# Reading a nanobody interface with a DUF7296 protein

The target is a DUF7296 domain-containing protein, possibly shown here as only one of its domains.

Target sequence: MLPVKIEGALWYEFDQNNSGGYFERDDFVSDVVFVQAMNADQAETIMRGMIDNADAWNWCECCGERWSFWRVRGYEVPTRYESPVTDGVDLYSRDGYILFHGLNGRTLKWSGKLDDTPTEIGRIEAGE

The site combines a helical stretch from Asp41 to Asn53, strand residues such as Gly105 and Thr107, and loops carrying Asp27, Phe28, Met38, Leu103 and Ile124. The binder is a nanobody, numbered sequentially rather than by an antibody scheme.

Starting design: EVQLVESGGGLVQAGGSLRLSCVASGIILSGKVMAWYRQPPGNERDWVATIGSGGTFYADSVKGRFTVSRDNAKNTLYLQMNSLEPEDTATYYCWDYGRQIWGQGTLVTVSS

Predicted starting complex, target first:
């Protein structure tokens, strides 16, 4: 299953700062999160909501806040380090995963590995 | 258990207005990112509006006509729909972004 394309919407990448190898992970946030939105401001608004839902606001004196919102560029396909994620994504942790929060209200989860396929997750449509 | 229940739909003439409500239980809406979606007959679900701490956002097709808001005391999300057009005919759903919480939705039919 591939991330959906929606006309006029772009994919925005959000990473968490990793202090000591620890990552906040659930259905809302993970090692790398892509949010589909009409502009960067909407993407940030949605992402802040996901962090709130995950209760994933952390602050560290040496490392700062867990989340930074310096990404201002969106791409028609999810893109990390100027490469489409369809080329595969190397995550910091072997247990890490990527979330795609589509503007169609669907969320995909993916390991980033080419021998794996993104799968839909979500409470209401879980199971079937 | 989180539940979202939409209401306020009905039959309305083109140019008319309706206000949809979405009452939440099992979750506190204050501060959450919430959205309205609509599913036209025989079509995929489309995004309509988003509300969060960073502001409100609207699909181009409804901008200027629809307003999303919430009443934290009633734990209720609203969609005020003005200047309705036949193309706005759809079943309307609310939900927390990233959670697909199925209620029955509320049907809006706009006649010419």
């Amino acid at each position: 299953m591939l991330p959906v394309k929606i006309e006029g919407a772009l994919w925005y990448e959000f990473d968490q700062n990793n202090s000591g190898g620890y990552f906040e992970r659930d259905d809302f946030v993970s090692d790398v999160v892509f949010v589909q939105a009409m502009n960067a401001d909407q993407a940030e608004t949605i992402m802040r909501g996901m962090i709130d839902n995950a209760d994933a606001w952390n602050w560290c004196e040496c490392c700062g806040e867990r989340w930074s919102f310096w990404r201002v560029r969106g791409y028609e396909v999810p893109t990390r380090y100027e490469s489409p994620v369809t080329d595969g994504v190397d995550l910091y942790s072997r247990d890490g995963y990527i979330l795609f929060h589509g503007l169609n209200g669907r969320t995909l989860k993916w390991s980033g590995k080419l021998d794996d396929t993104p799968t839909e997750i979500g409470r209401i449509e879980a199971g079937e | 258990e989180v539940q979202l229940v939409e209401s306020g739909g009905g039959l309305v003439q083109a140019g008319g207005s309706l206000r949809l409500s979405c009452v939440a239980s099992g979750i506190i809406l204050s501060g959450k990112v919430m959205a309205w979606y609509r599913q036209p007959p025989g079509n995929e679900r489309d995004w309509v509006a988003t509300i969060g701490s960073g502001g409100t956002f609207y699909a181009d097709s409804v901008k200027g006509r629809f307003t999303v808001s919430r009443d934290n005391a009633k734990n209720t999300l609203y969609l005020q729909m003005n200047s309705l057009e036949p193309e706005d005919t759809a079943t309307y759903y609310c939900w927390d972004y990233g959670r697909q919480i199925w209620g029955q939705g509320t049907l809006v039919t706009v006649s010419s």

Initially, binder Val33 (CDR1), Phe57 (CDR2) and Tyr97 (CDR3) pack against the target's helix. In the framework, Trp47 rests on target Met38, Gln42 and Leu103, Tyr37 hydrogen-bonds to the backbone of target Leu103 and Gly105, and Arg45 forms a salt bridge with target Glu125.

All structures and binding effects here come from computational prediction, not laboratory testing. Each mutant is made from and compared with the parent sequence, meaning the best design so far. Changes always refer to the binder.

## 1. p.Asp96Trp/p.Tyr97Trp/p.Gln100Trp

The predicted affinity conferred by p.Asp96Trp/p.Tyr97Trp/p.Gln100Trp exceeds that of the parent sequence. All three changes lie in CDR3. Asp96 has no stable contact, whereas Trp96 packs against target Asn53 and hydrogen-bonds to it. Trp97 covers target Ile46 and Met50, as tyrosine did. Trp100 turns a marginal contact into packing on target Arg123.

Elsewhere, binder Lys32 gains a salt bridge to target Asp52, and Tyr37 stops packing on target Leu103. The broad rings plausibly bury more surface, but no single change can be credited. This mutant becomes the parent sequence.

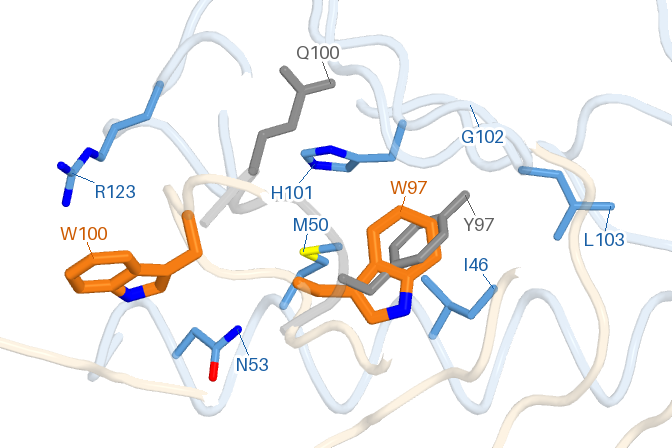
Close-up of p.Gln100Trp and p.Tyr97Trp with target Ile46, Met50 and Arg123, showing old side chains in gray, new ones in orange and target residues in blue. Dashes in these pictures mark polar contacts in a single prediction; some don't hold up in repeat predictions, and the text doesn't count them.

## 2. p.Phe57Ser/p.Trp97Leu/p.Ile101Leu

With p.Phe57Ser/p.Trp97Leu/p.Ile101Leu, predicted binding weakens sharply. In the parent sequence, Phe57 lies on target Asp41, Gln42 and Thr45, Trp97 on target Ile46 and Met50, and Ile101 of CDR3 on target Arg123. The mutant cannot be placed reliably, so its contacts are unknown. Removing two rings from the helix is a plausible cause, and the parent sequence stays.

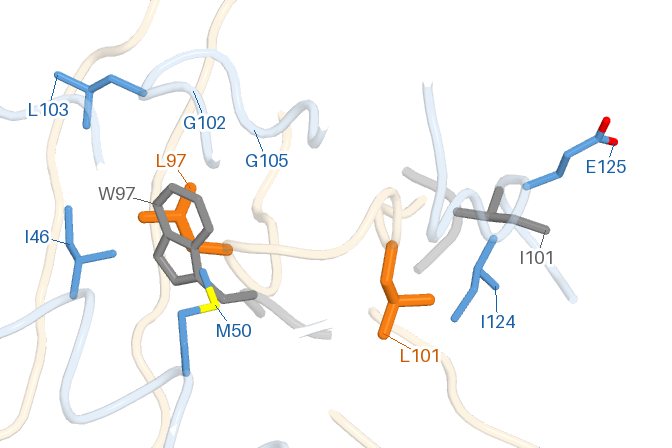
Close-up of p.Trp97Leu and p.Ile101Leu with target Ile46, Met50, Leu103 and Ile124.

## 3. p.Phe57Tyr/p.Arg99Val/p.Ile101Arg

In simulations of the complex, p.Phe57Tyr/p.Arg99Val/p.Ile101Arg binds far less favorably than the parent sequence. No dependable pose emerges. Tyrosine keeps the ring at 57 but adds a hydroxyl, while valine replaces a CDR3 arginine that only grazes target Phe28 and Arg123. Arginine at 101 might repel target Arg123, on which isoleucine packs. These effects cannot be separated, and none of the changes is kept.

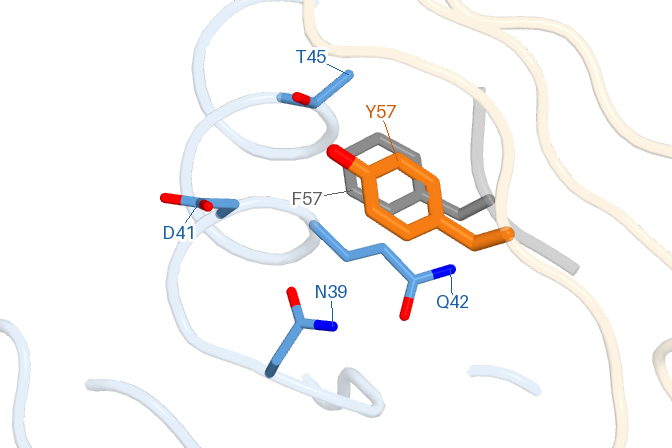
Close-up of p.Phe57Tyr with target Asp41, Gln42 and Thr45.

## 4. p.Gly55Tyr

Set against the parent sequence, p.Gly55Tyr is predicted to bind much more weakly. Gly55, in CDR2, just brushes target Thr45, and with tyrosine the binding geometry becomes uncertain. This is a single change, so the loss belongs to it. A bulky ring may not fit beside the helix, or may disturb the loop. The change is discarded.

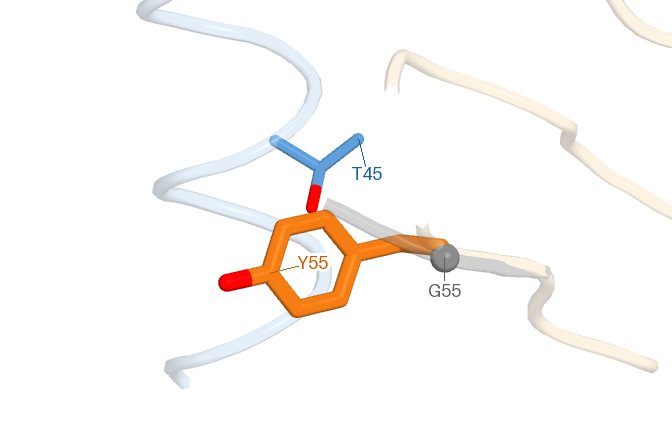
Close-up of p.Gly55Tyr with target Thr45, the mutant laid onto the earlier design's pose.

## 5. p.Gly52Lys/p.Phe57Met

The p.Gly52Lys/p.Phe57Met mutant is expected to bind far less tightly than the parent sequence. Gly52 is another CDR2 glycine lightly touching target Thr45, and a long lysine could crowd that spot. Methionine is hydrophobic but lacks the flat face that Phe57 presents to the helix. Without a trustworthy pose, either explanation remains possible. The parent sequence stands.

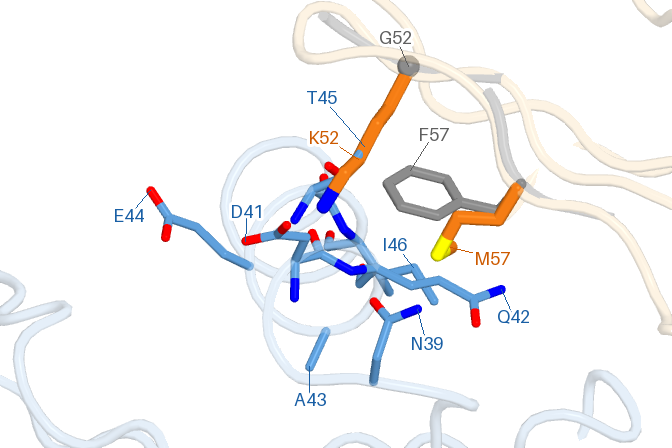
Close-up of p.Phe57Met and p.Gly52Lys with target Asp41, Gln42 and Thr45, the mutant laid onto the earlier design's pose.

## 6. p.Phe57Gln/p.Ile101Tyr

For p.Phe57Gln/p.Ile101Tyr, the computed effect on binding is a large decrease. Glutamine puts a flexible polar group where the phenyl ring packs, and tyrosine adds bulk where Ile101 meets target Arg123. A polar side chain might seem suited to target Asp41, Gln42 and Thr45, but polar residues also offer carbon surface to a ring. No convincing complex forms, and both changes are dropped.

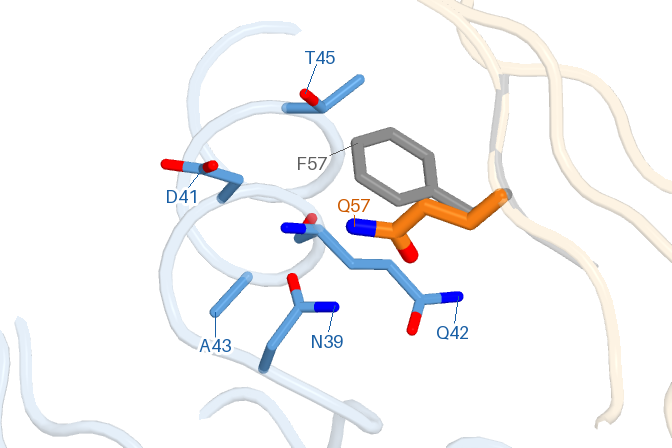
Close-up of p.Phe57Gln with target Asp41, Gln42 and Thr45, the mutant laid onto the earlier design's pose.

## 7. p.Gly52Lys/p.Phe57Asn/p.Ile101Val

The modelled affinity conferred by p.Gly52Lys/p.Phe57Asn/p.Ile101Val trails that of the parent sequence by a wide margin. The pose is again unresolved. Valine only trims the side chain facing target Arg123, so suspicion falls more on CDR2, where lysine adds bulk near target Thr45 and asparagine removes the ring. That remains an inference, and the parent sequence is retained.

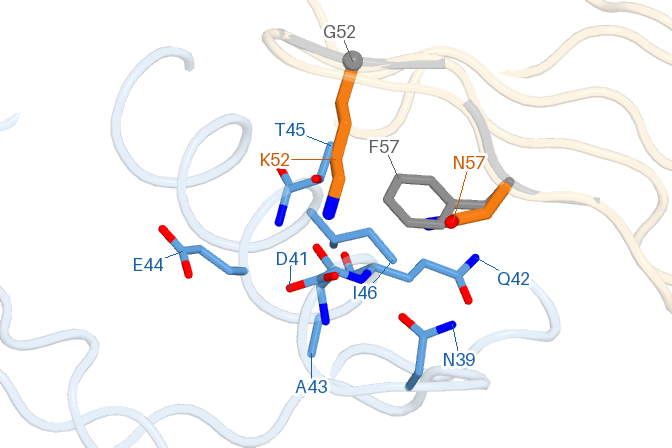
Close-up of p.Phe57Asn and p.Gly52Lys with target Asp41, Gln42 and Thr45, the mutant laid onto the earlier design's pose.

## 8. p.Ser53Glu/p.Phe57Ile

With p.Ser53Glu/p.Phe57Ile, modelled binding falls steeply. Ser53 of CDR2 makes only glancing contact with target Thr45, and glutamate brings length and negative charge toward a helix that already carries acidic residues. Branched isoleucine may also fit poorly where the flat Phe57 lies. There is no reliable structure to decide between these ideas, and neither change carries forward.

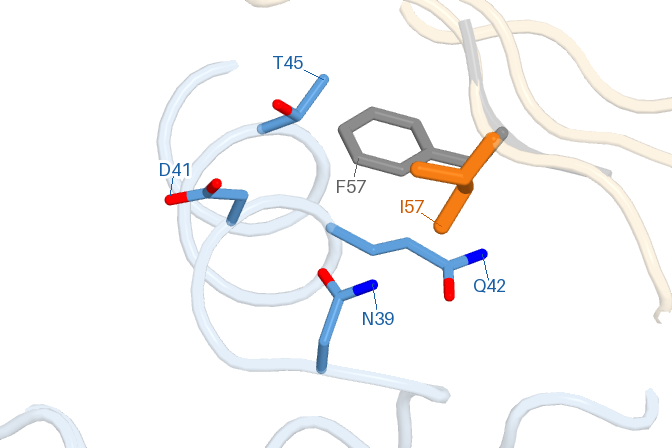
Close-up of p.Phe57Ile with target Asp41, Gln42 and Thr45, the mutant laid onto the earlier design's pose.

## 9. p.Trp95Ser/p.Arg99Phe/p.Trp100Asp

In simulations, p.Trp95Ser/p.Arg99Phe/p.Trp100Asp binds much less favorably than the parent sequence. Of these CDR3 residues, only Trp100 packs firmly, on target Arg123. Trp95 skims target Gly105, and Arg99 is similarly peripheral. Aspartate could in principle pair with target Arg123, yet no credible pose appears. Losing two tryptophans may cost both packing and internal support for the loop. The mutant is set aside.

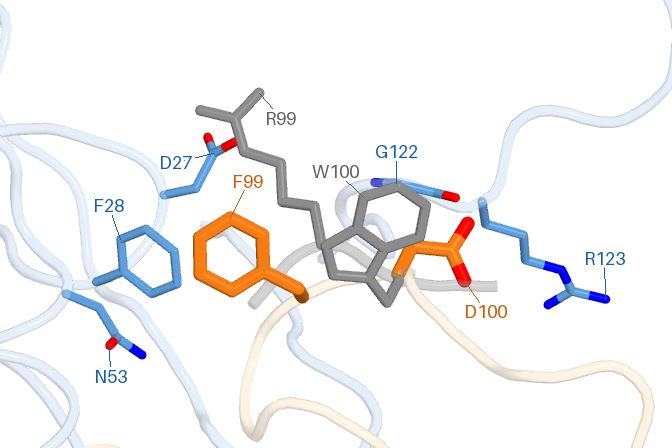
Close-up of p.Trp100Asp and p.Arg99Phe with target Asp27, Phe28 and Arg123.

## 10. p.Phe57Tyr/p.Arg99Ser

Compared with the parent sequence, p.Phe57Tyr/p.Arg99Ser is a far weaker predicted binder. Its placement on the target is uncertain. Because Arg99 contributes little direct contact, the hydroxyl added at 57 is a reasonable suspect: it may be crowded, or buried without a partner. However, mutant 3 also pairs Tyr57 with the loss of Arg99, so neither change is isolated. The parent sequence stays.

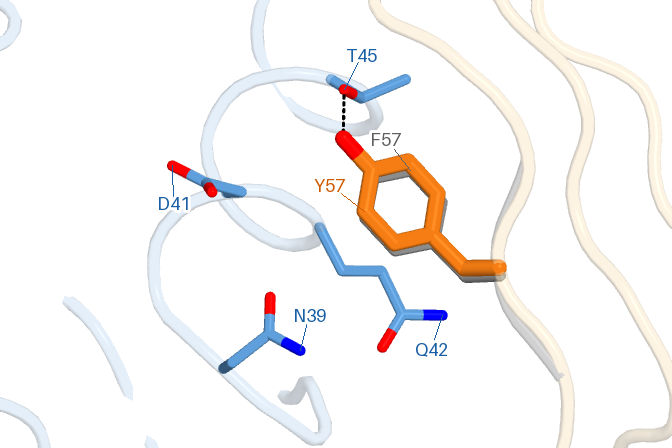
Close-up of p.Phe57Tyr with target Asp41, Gln42 and Thr45.

## 11. p.Val33Ser

The p.Val33Ser mutant should, by prediction, bind far less tightly than the parent sequence. Val33 of CDR1 packs on target Ile46 and Gly49. A glycine in a helix leaves a shallow hollow that a compact hydrophobic side chain can fill. Serine is smaller and polar, so it probably fails to fill this space, and no well-defined complex results. Valine is kept.

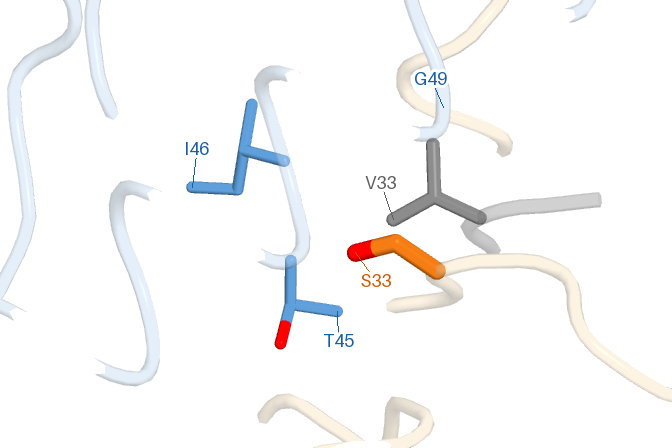
Close-up of p.Val33Ser with target Thr45, Ile46 and Gly49.

## 12. p.Trp97Tyr/p.Trp100Arg

For p.Trp97Tyr/p.Trp100Arg, the computed effect on binding is an increase. Position 97 returns to tyrosine and still packs on target Ile46 and Met50. Position 100 switches partners: tryptophan lies on target Arg123, whereas arginine hydrogen-bonds to the backbone of target Asp27 and packs on target Asp27, Phe28 and Thr107.

A long, positively charged side chain suits this acidic and aromatic patch. The new contacts point toward Arg100, although the two changes are not tested apart. This mutant becomes the parent sequence.

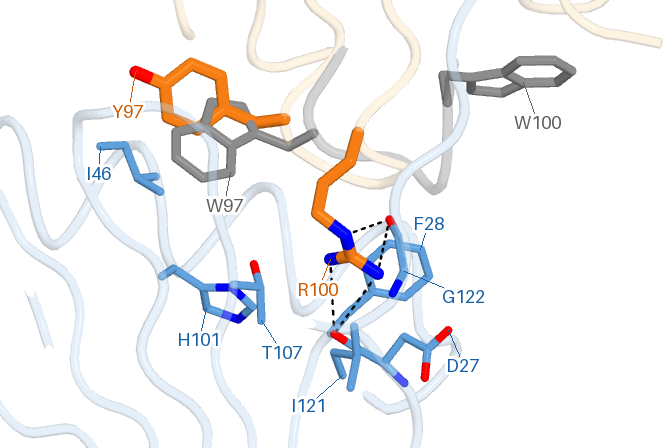
Close-up of p.Trp100Arg and p.Trp97Tyr with target Asp27, Phe28, Ile46 and Thr107, the old binder laid onto the new pose.

## 13. p.Arg99Tyr

The predicted affinity conferred by p.Arg99Tyr roughly equals that of the parent sequence. Arg99 now just reaches target Phe28 and Asn53, while tyrosine packs on target Ile124. Binder Arg100 also gains a backbone-to-backbone hydrogen bond with target Ile124, and Trp102 gains packing on target Arg123. The contacts do not explain why these additions bring no benefit. Arg99 stays, though it is evidently replaceable here.

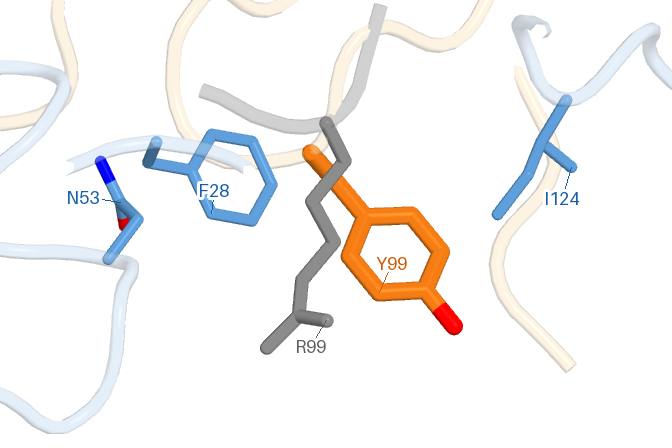
Close-up of p.Arg99Tyr with target Phe28, Asn53 and Ile124.

## 14. p.Arg100Lys

With p.Arg100Lys, predicted binding holds about steady. Lysine gives up arginine's contacts with target Asp27, Phe28 and Thr107, and its backbone instead hydrogen-bonds to that of target Ile124. One attachment may compensate for the other, which suggests that arginine's particular contacts are not essential. With no clear gain, the parent sequence keeps Arg100.

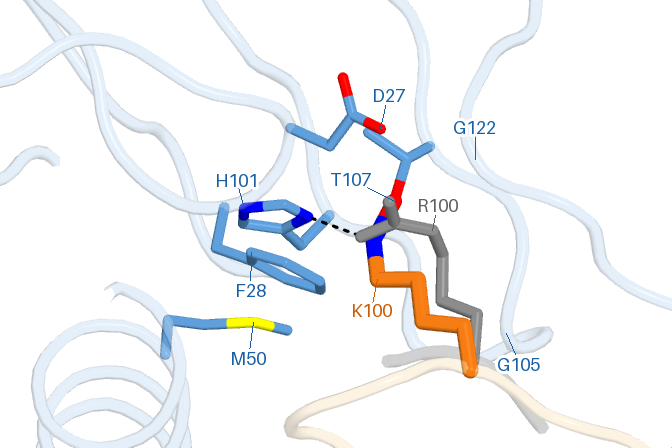
Close-up of p.Arg100Lys with target Asp27, Phe28 and Thr107.

## 15. p.Lys32Gly/p.Arg100Thr

In simulations, p.Lys32Gly/p.Arg100Thr binds far less favorably than the parent sequence. Glycine removes the salt bridge between CDR1 Lys32 and target Asp52 and makes no lasting contact of its own. Thr100 leaves the target's Asp27 patch, packs on target Gly122 and hydrogen-bonds to the backbones of target Gly122 and Ile124.

Mutant 14 tolerates leaving that patch, so the lost salt bridge is a likely contributor. Still, both changes remove positive charge facing an acidic target, and either could matter. Neither is adopted.

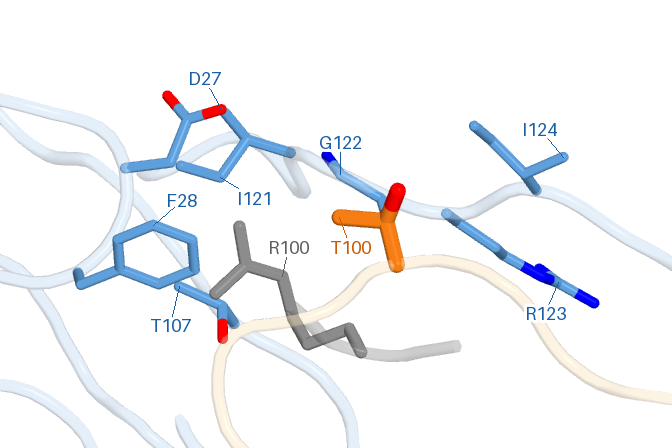
Close-up of p.Arg100Thr with target Asp27, Phe28, Gly122 and Ile124.

## 16. p.Gly55Asp

Set against the parent sequence, p.Gly55Asp is predicted to bind more tightly. Gly55 has no persistent contact in this background, whereas aspartate packs on target Thr45 and hydrogen-bonds to it. Recall that tyrosine here fares very poorly in an earlier background. The position seems to have room for a short hydrogen-bond acceptor but not a large ring. The change is kept.

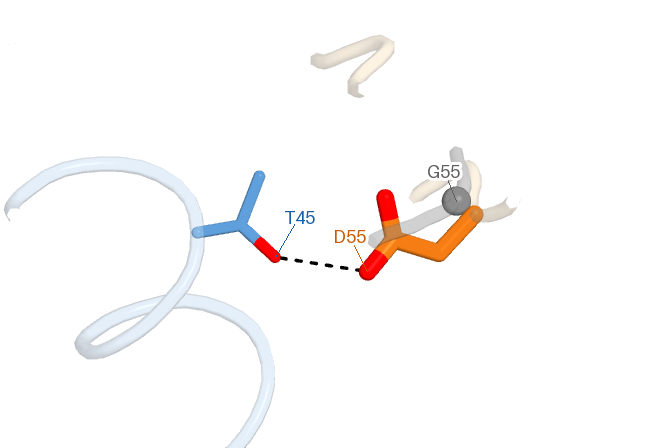
Close-up of p.Gly55Asp with target Thr45.

## The best design

Mutant 16 is the best overall, differing from the start by p.Gly55Asp/p.Asp96Trp/p.Gln100Arg. Its predicted binding is far better than that of the starting design, although confidence in the modelled interface is only moderate.

Final design: EVQLVESGGGLVQAGGSLRLSCVASGIILSGKVMAWYRQPPGNERDWVATIGSGDTFYADSVKGRFTVSRDNAKNTLYLQMNSLEPEDTATYYCWWYGRRIWGQGTLVTVSS

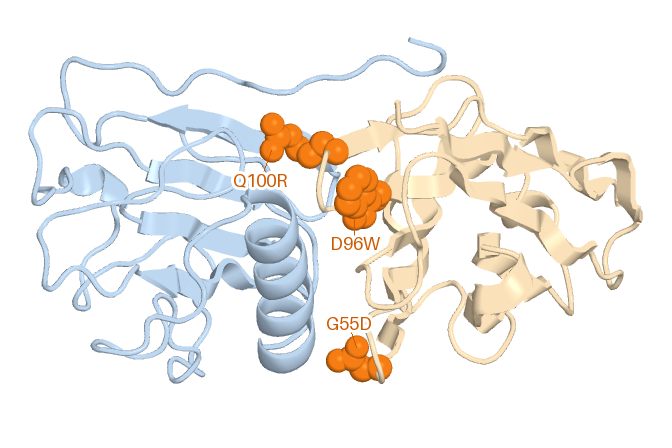
The whole final complex, with the target in pale blue, the binder in pale orange and the side chains that differ from the start as orange spheres.

## What this target wants

The predictions favor close packing on the target's helix. Binder position 33 calls for a compact hydrophobe such as valine against target Gly49, and position 97 for an aromatic ring on target Ile46. Phenylalanine is the safest choice at 57, over target Asp41, Gln42 and Thr45: every mutant replacing it fares much worse, though each carries other changes too. Framework Tyr37 and Trp47, never varied, extend the interface around target Leu103.

Around this core, the predictions favor aspartate at 55, bonding to target Thr45, and a long basic residue at 100. In the final model, Arg100 forms a salt bridge with target Asp27, while lysine does about as well when tested. Trp96 arrives in a favorable group of changes but has no firm contact in the final model, so its own value is uncertain.

The predictions argue against serine at 33, a large ring at 55, and removing the positive charges at 32 and 100 together. Long charged side chains at 52 and 53 are also suspect, though neither position is tested alone.